Antibody Fv variants against a four-helix bundle protein

The target, a four-helix bundle protein from Pseudomonadota: MRNYRDLLAWQVSFELARLVYELTESFPKHELFGLSAQMRRAAVSIPSNLAEGAGRGGKKDFAHFVTMGRASLNELETQLLLAQALGYCELTDAMQQHIERLFALLNGLRNSLNAQRSTQNEHG

The starting antibody Fv: VH: QVQLVQSGAEVKKPGSSVKVSCKASGGTFKLYIAHWVRQAPGQGLEWIGRIMSLFGSTNYNQKFKGRATITADKSTSTAYMELSSLRSEDTAVYYCARYVYTLTEEKTYWGQGTLVTVSS VL: QIQLTQSPSSLSASVGDRVTITCSASSSVNLLYWYQQKPGKAPKAWIYYASKLESGVPSRFSGSGSGTDYTLTISSLQPEDFATYYCQQEMMLSATFGGGTKVEIK

Predicted starting complex, target first:
């Protein structure tokens, strides 16, 4: 069952990963296995964690994977700020808004999962 | 300049179906979220559903689940909404809206609206 | 699933008045937007993420709120601001609109 594809947070994080690949194509070639690779890995981790958590079948496990996805978004934001400080890119208003939107979605998802009765949801 | 162009107005009988199209012109979007919203005369906006273009995943307002079908054709940059088992209360202007995000742009585009009139 | 209740449903005001419109959600929402709509026209995106103004929106508009309670404020109403304003929420599996608030000239 591929229900994770129905999640807005998964769709938005998947698109952010694609944008990070696009952004990092303009980075210096000596960063190909450095900052570029690290940023791509962090970006890919977000939708990957959501997909894995959705497959676990328990609300507590899913919330844990959502938390790990959020941690990867923190890492990516840090790396974007570093890339800007190094002069590799400009963190545009649009990119800041995409990140802000994804944080809101991940926080909302995690809060929703923690608020539900886990035993009732695990059996339903 | 990107514009969403919807299909023309329709007059339908109760019990029939209608399919409204929404095509992007003046540009293309590979990935987008397309919403369908309707507005009955003198009434507010009512969300019907959305499609996420990448894999065609959909979410529907529960009120319309079972009657509404939203699809997208990526090759023509066209989204569709079909509503079946029409009733007089389905008379409304139907809007498509697209949320588009790129490295440099975050924007919602609206179509011009399509009037669907359901009468016997 | 989530219901958005806008208040008031309509109001009459004079040019220069301070106007406040509320949007209350039946449960906490992730993302909240505001739209402006004039008769016979498609809605226009106005405020996104509760408080951020769309490009071209005058600074007399502001938005605030979080969780279940949100407001749109016009600090000094102008003739072009007479319209219907809708809030809209976006969740993992759904989106919904509020019932609208019609702002009319007194």
């Amino acid at each position: 069952m591929r229900n994770y594809r129905d999640l807005l947070a998964w769709q938005v994080s998947f698109e952010l990963a694609r944008l990070v690949y696009e952004l990092t194509e303009s980075f210096p070639k000596h960063e190909l296995f450095g900052l570029s690779a690290q940023m791509r890995r962090a970006a890919v981790s977000i939708p990957s964690n959501l997909a894995e958590g959705a497959g676990r079948g328990g609300k507590k496990d899913f919330a844990h994977f959502v938390t790990m996805g959020r941690a990867s978004l923190n890492e990516l934001e840090t790396q974007l700020l570093l890339a800007q400080a190094l002069g590799y890119c400009e963190l545009t208003d649009a990119m800041q808004q995409h990140i802000e939107r994804l944080f809101a979605l991940l926080n909302g998802l995690r809060n929703s999962l923690n608020a539900q009765r886990s035993t009732q949801n695990e059996h339903g | 300049q990107v514009q969403l162009v919807q299909s023309g107005a329709e007059v339908k009988k109760p019990g029939s179906s209608v399919k409204v199209s929404c095509k992007a012109s003046g540009g293309t979007f590979k990935l987008y979220i397309a919403h369908w919203v309707r507005q009955a005369p003198g009434q507010g906006l009512e969300w019907i559903g959305r499609i996420m273009s990448l894999f065609g995943s959909t979410n529907y307002n529960q009120k319309f689940k079972g009657r509404a079908t939203i699809t997208a054709d990526k090759s023509t940059s066209t989204a569709y909404m079909e509503l079946s088992s029409l009733r007089s209360e389905d008379t409304a202007v139907y809007y498509c809206a697209r949320y588009v995000y790129t490295l440099t742009e975050e924007k919602t585009y609206w179509g011009q609206g399509t009037l669907v009139t359901v009468s016997s | 699933q989530i219901q958005l209740t806008q208040s008031p449903s309509s109001l009459s005001a004079s040019v220069g008045d301070r106007v406040t419109i509320t949007c209350s959600a039946s449960s906490s929402v992730n993302l909240l937007y505001w739209y402006q709509q004039k008769p016979g026209k498609a809605p226009k995106a106005w405020i996104y993420y509760a408080s951020k103004l769309e490009s071209g929106v005058p600074s007399r508009f502001s938005g605030s709120g979080s969780g279940t309670d949100y407001t749109l404020t016009i600090s000094s109403l102008q003739p072009e601001d007479f319209a219907t304003y809708y809030c809209q929420q976006e969740m993992m599996l759904s989106a919904t609109f509020g019932g609208g608030t019609k702002v009319e000239i007194k």

The site is mostly helical. Heavy-chain CDR-H2 lies along target Arg5 to Phe14, while CDR-H3 reaches target Glu15, Leu19 and His98. The light chain covers target Asp6 to Ala9 and the helical face from Gln97 to Leu105. Numbering is sequential along each chain and follows no antibody scheme. All structures and binding outcomes here come from computation, and none is measured.

1. The first candidate is heavy-chain Met52→Trp + Thr102→Ile. Met52 rests against target Gln11, and the Thr102 backbone hydrogen-bonds to target His98. The model estimates that the pair diminishes binding, so the start remains the working design. Trp52 adds target Trp10 and Glu15 and Ile102 keeps the backbone bond, but contacts elsewhere disappear, including the hydrogen bond from light-chain Tyr48 to target Gln97. The added bulk may shift the fit, though neither substitution is isolated.

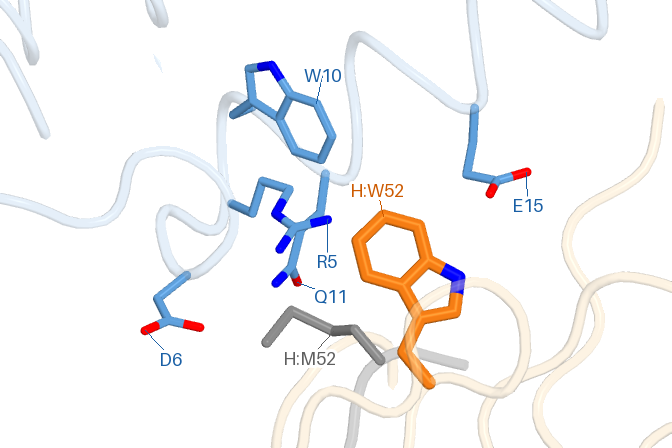
Heavy-chain Met52→Trp near target Trp10, Gln11 and Glu15, with the old side chain gray, the new one orange and target residues blue. Only one of the repeated predictions is pictured each time, with dashes for its possible hydrogen bonds; the text goes by what most predictions agree on, which may be fewer bonds.

2. Heavy-chain Thr102→His + light-chain Tyr49→Glu changes the backbone partner of target His98 and a ring lying against target Gln97 and Arg101. Predicted affinity is far lower than for the working design, which stands. No reliable pose emerges, so contacts cannot explain the drop. Losing the ring and placing an acid near target Glu100 may hurt, but so may His102.

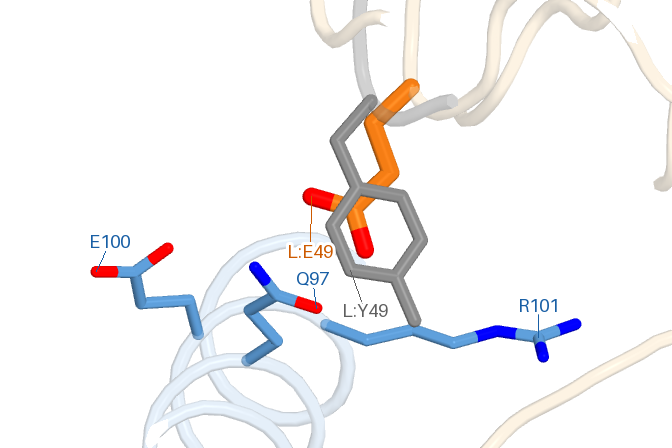
Light-chain Tyr49→Glu with target Gln97, Glu100 and Arg101.

3. Heavy-chain Met52→Phe + Glu106→Ser replaces residues touching target Gln11 and His98, respectively. The computed consequence is strengthened binding, and this becomes the working design. Phe52 spans target Trp10, Gln11 and Glu15, while Ser106 sits against target Ala94 and hydrogen-bonds to Gln97. Heavy-chain Tyr101 gains a bond to the target Val12 backbone, and heavy-chain Leu31 loses its contacts. Broader aromatic packing and a better-fitting small polar group could both contribute.

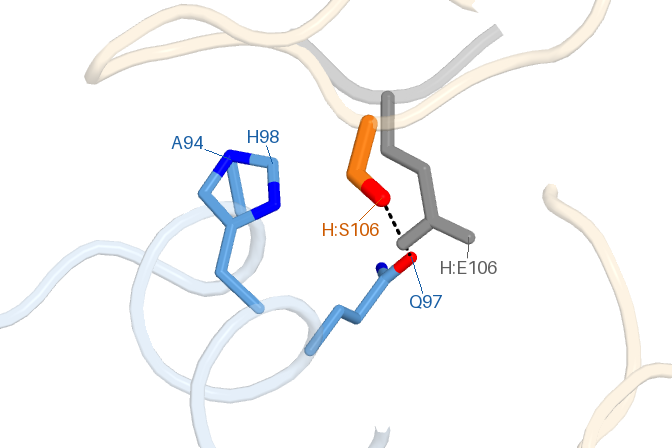
Heavy-chain Glu106→Ser with target Ala94, Gln97 and His98.

4. Light-chain Leu93→Val shortens a CDR-L3 side chain resting on target Asp6. Built into the working design, it is predicted to leave binding about the same, and it is not kept. Val93 touches target Asp6 and Leu7, but neighboring light-chain Met92 loses packing against target Leu8, Ala9 and Leu105. The gain and losses may offset each other.

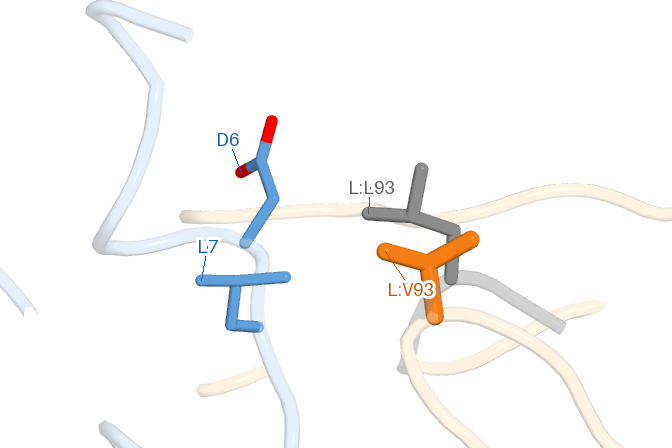
Light-chain Leu93→Val with target Asp6 and Leu7.

5. Light-chain Met92→Asn alters a residue nestled among target Leu7, Leu8, Ala9, Leu105 and Leu109, with a backbone-to-backbone hydrogen bond to Leu8. Modelled affinity turns out higher, and Asn92 joins the working design. It retains that bond and the Leu7 contact, and adds hydrogen bonds to the backbones of target Leu8, Ala9 and Leu105. Despite its leucine lining, this pocket appears to reward an amide that satisfies exposed backbone groups.

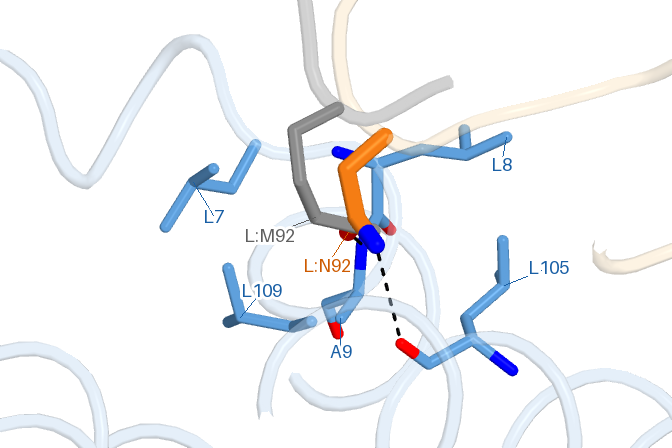
Light-chain Met92→Asn among target Leu7, Leu8, Ala9, Leu105 and Leu109.

6. Heavy-chain Tyr99→Val + light-chain Asn92→Trp replaces a CDR-H3 ring lying against target Arg101 and the amide bonded to the target backbone. The model estimates sharply diminished binding, and neither is kept. Val99 scarcely reaches Arg101. Trp92 contacts target Leu7, Leu109 and Ser112 and keeps the main-chain bond, but the amide's bonds are gone. Either loss could account for the decline.

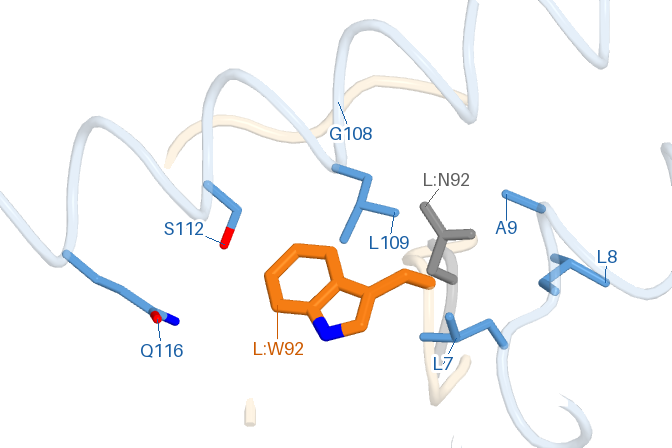
Light-chain Asn92→Trp with target Leu7, Leu8, Leu109 and Ser112.

7. Heavy-chain Tyr101→Ser removes a ring that touches target Val12, Glu15, Leu16, Leu19 and His98 and hydrogen-bonds to the Val12 backbone. Predicted affinity is similar to that of the working design, which keeps Tyr101. Ser101 makes only a hydrogen bond to target His98. That bond may compensate in part, but the contacts do not explain why so much packing is dispensable.

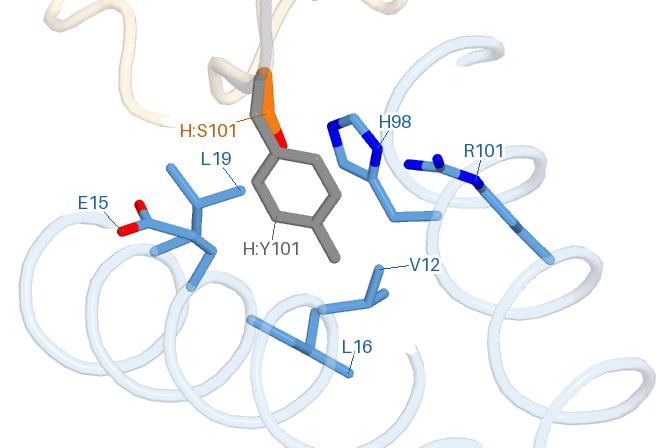
Heavy-chain Tyr101→Ser with target Val12, Glu15, Leu19 and His98.

8. In heavy-chain Asn59→Ser + light-chain Tyr48→His, the asparagine only grazes target Asp6, while the framework tyrosine leans on and hydrogen-bonds to target Gln97. The computed consequence is preserved binding, and the working design stays as it is. Ser59 remains marginal and His48 reproduces both interactions with Gln97, suggesting that another polar ring can do the same job.

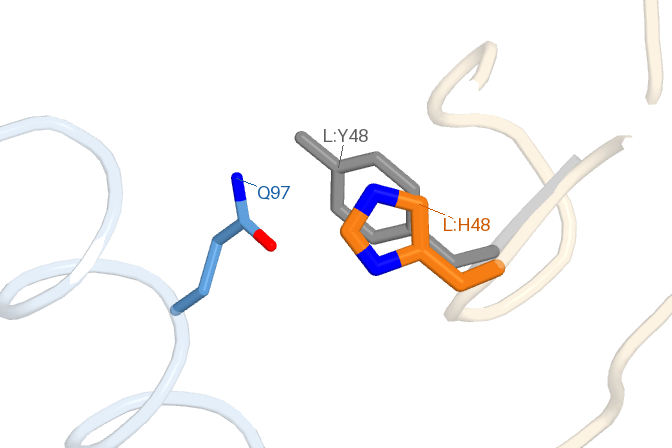
Light-chain Tyr48→His with target Gln97.

9. Heavy-chain Ser106→Glu + light-chain Asn92→Gln lengthens both the residue beside target Ala94 and Gln97 and the amide in the leucine-lined pocket. Introduced into the working design, the pair is predicted to loosen binding and is set aside. Glu106 hydrogen-bonds to target Gln97 and His98, and Gln92 keeps the bonds to the target backbone, so the contacts offer no clear cause. Longer, more flexible side chains may cost more to hold in place.

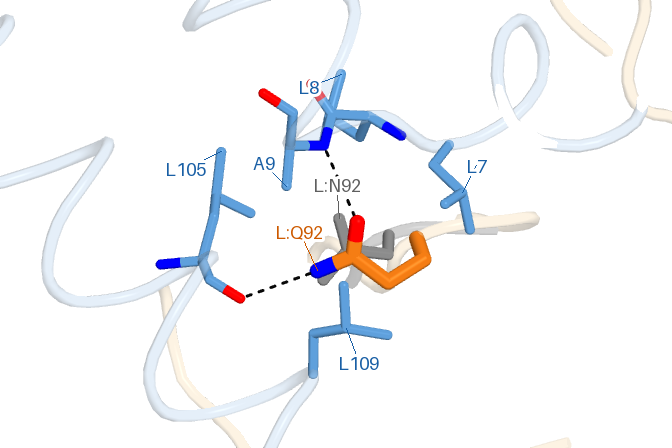
Light-chain Asn92→Gln with target Leu7, Leu8, Ala9, Leu105 and Leu109.

10. Heavy-chain Asn59→Tyr + light-chain Asn92→Phe puts rings at the marginal contact with target Asp6 and in place of the amide bonded to target Leu8, Ala9 and Leu105. Modelled affinity turns out far lower, and neither is carried forward. Tyr59 finds no stable partner, and heavy-chain Ser57 loses its bond to target Arg5. Phe92, like tryptophan, reaches target Leu109 and Ser112 but forfeits the amide's bonds, a plausible shared cause, although neither ring is tested alone.

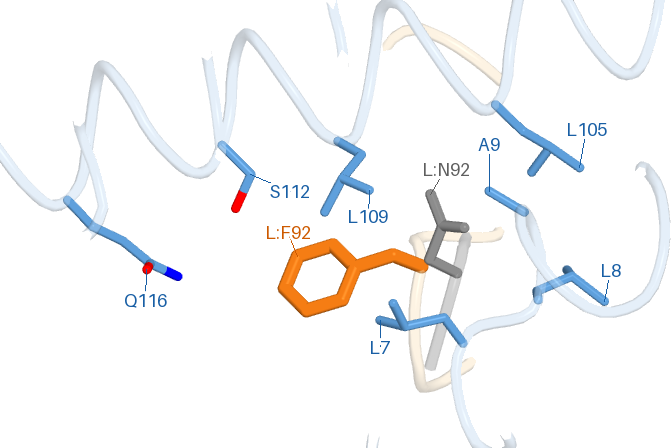
Light-chain Asn92→Phe with target Leu7, Leu8, Leu109 and Ser112.

11. Heavy-chain Leu31→Ser changes a CDR-H1 residue with no persistent target contact in the working design. The model estimates essentially no change in binding, and Leu31 stays. Ser31 only brushes target Glu15 and Arg18, and heavy-chain Tyr32 loses its contact with Glu15. This edge of the interface probably contributes little.

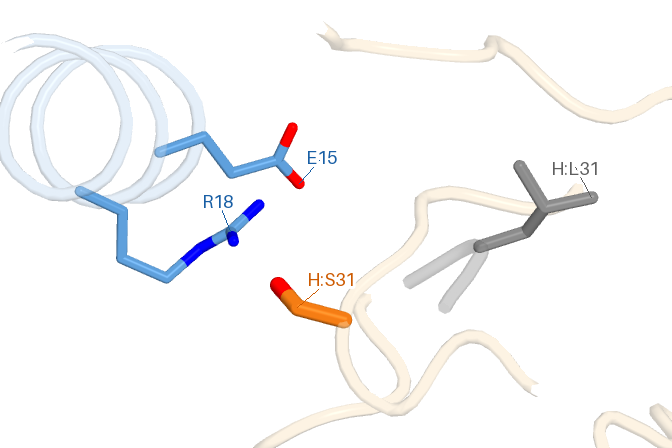
Heavy-chain Leu31→Ser near target Glu15 and Arg18, with the old binder laid onto the new pose.

12. Heavy-chain Tyr99→Glu + light-chain Met91→Asp replaces the ring against target Arg101 and a methionine that hardly reaches target Leu8 and Leu105. Predicted affinity is higher, and both enter the working design. Glu99 forms a salt bridge with Arg101, Asp91 stays peripheral, and light-chain Asn92 loses its side-chain bond to target Leu8. Charge pairing is the likeliest reason for the gain, but the two substitutions are not separated.

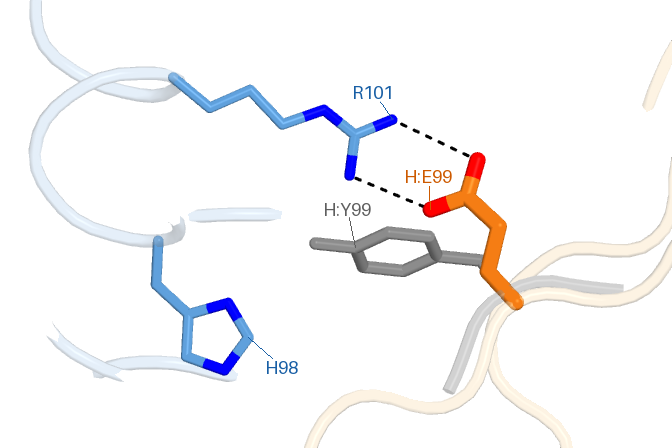
Heavy-chain Tyr99→Glu with target His98 and Arg101.

13. Heavy-chain Phe52→Tyr adds a hydroxyl to the ring spanning target Trp10, Gln11 and Glu15. The computed consequence is preserved binding, so Phe52 remains. Tyr52 keeps the packing and hydrogen-bonds to Glu15. The new bond may only repay the cost of taking water away from both groups.

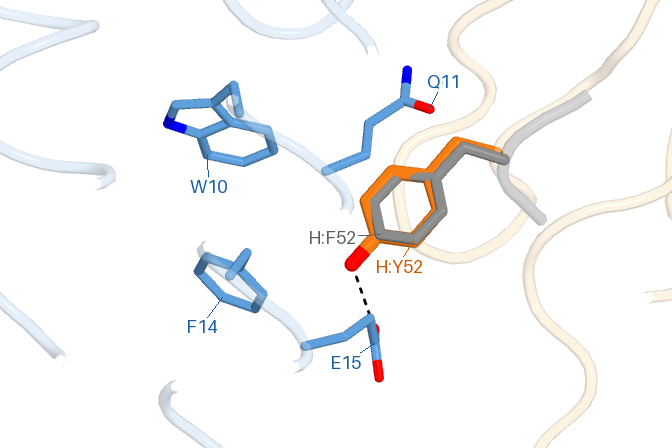
Heavy-chain Phe52→Tyr with target Trp10, Gln11, Phe14 and Glu15.

14. Heavy-chain Tyr101→Thr + light-chain Asn30→Val changes the ring across target Val12, Glu15, Leu19 and His98 and a CDR-L1 residue skimming target Ala104 and Gly108. Placed in the working design, the pair is expected to preserve binding and is not adopted. Thr101 hydrogen-bonds to Glu15 and touches His98, while Val30 settles against target Ala104, Leu105 and Gly108. These contacts may balance the lost ring, or both positions may simply be tolerant.

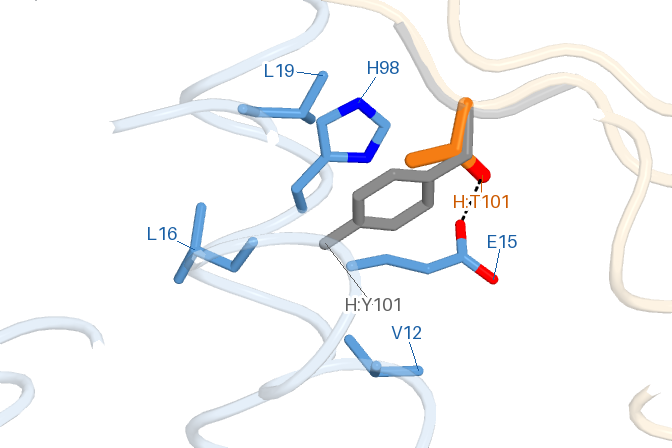
Heavy-chain Tyr101→Thr with target Val12, Glu15, Leu19 and His98.

15. Light-chain Lys52→His replaces the CDR-L2 lysine that forms a salt bridge with target Glu100. Modelled affinity turns out about the same, and Lys52 stays. His52 makes only glancing contact with Glu100, which suggests the bridge is worth little, perhaps because water screens it.

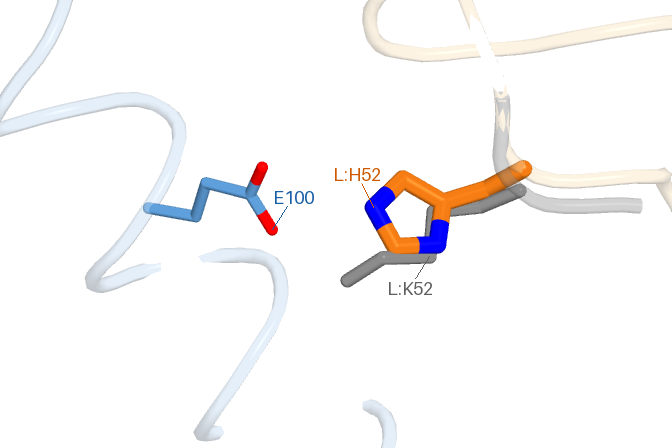
Light-chain Lys52→His with target Glu100.

The best design overall is candidate 12, predicted to bind far better than the start. It carries heavy-chain Met52→Phe + Tyr99→Glu + Glu106→Ser and light-chain Met91→Asp + Met92→Asn.

Its sequence: VH: QVQLVQSGAEVKKPGSSVKVSCKASGGTFKLYIAHWVRQAPGQGLEWIGRIFSLFGSTNYNQKFKGRATITADKSTSTAYMELSSLRSEDTAVYYCAREVYTLTESKTYWGQGTLVTVSS VL: QIQLTQSPSSLSASVGDRVTITCSASSSVNLLYWYQQKPGKAPKAWIYYASKLESGVPSRFSGSGSGTDYTLTISSLQPEDFATYYCQQEDNLSATFGGGTKVEIK

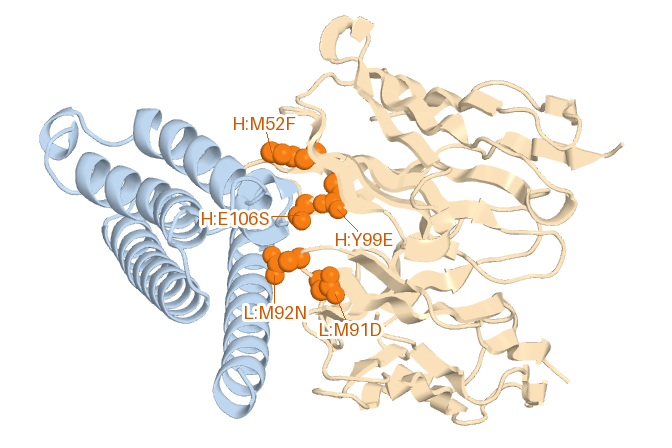
The final complex, with the target pale blue, the binder pale orange and side chains that differ from the start as orange spheres.

The predictions favor a short amide at light-chain 92, where it bonds to the target backbone at Ala9 and Leu105. This is the only gain traced to a single substitution. From paired changes, they also favor phenylalanine at heavy-chain 52 over target Trp10, Gln11 and Glu15 (tyrosine serves about equally), serine at heavy-chain 106 beside target Gln97, and glutamate at heavy-chain 99 facing target Arg101, accompanied by light-chain Asp91.

Other modelled contacts carry the interface but are never varied. Heavy-chain Leu54 and Phe55 cover the aromatic patch at target Trp10 and Phe14, heavy-chain Leu103 sits against target Leu19, Leu23 and Met95, and light-chain Glu90 pairs with target Arg101. Heavy-chain 31, 59 and 101 and light-chain 30, 48, 52 and 93 tolerate the substitutions tried.

The predictions disfavor candidates with large rings at light-chain 92, an acid replacing light-chain Tyr49, tryptophan at heavy-chain 52, valine at heavy-chain 99, bulkier residues at heavy-chain 102, or longer polar side chains at heavy-chain 106 and light-chain 92. Each of these warnings rests on paired substitutions, so the individual costs remain uncertain.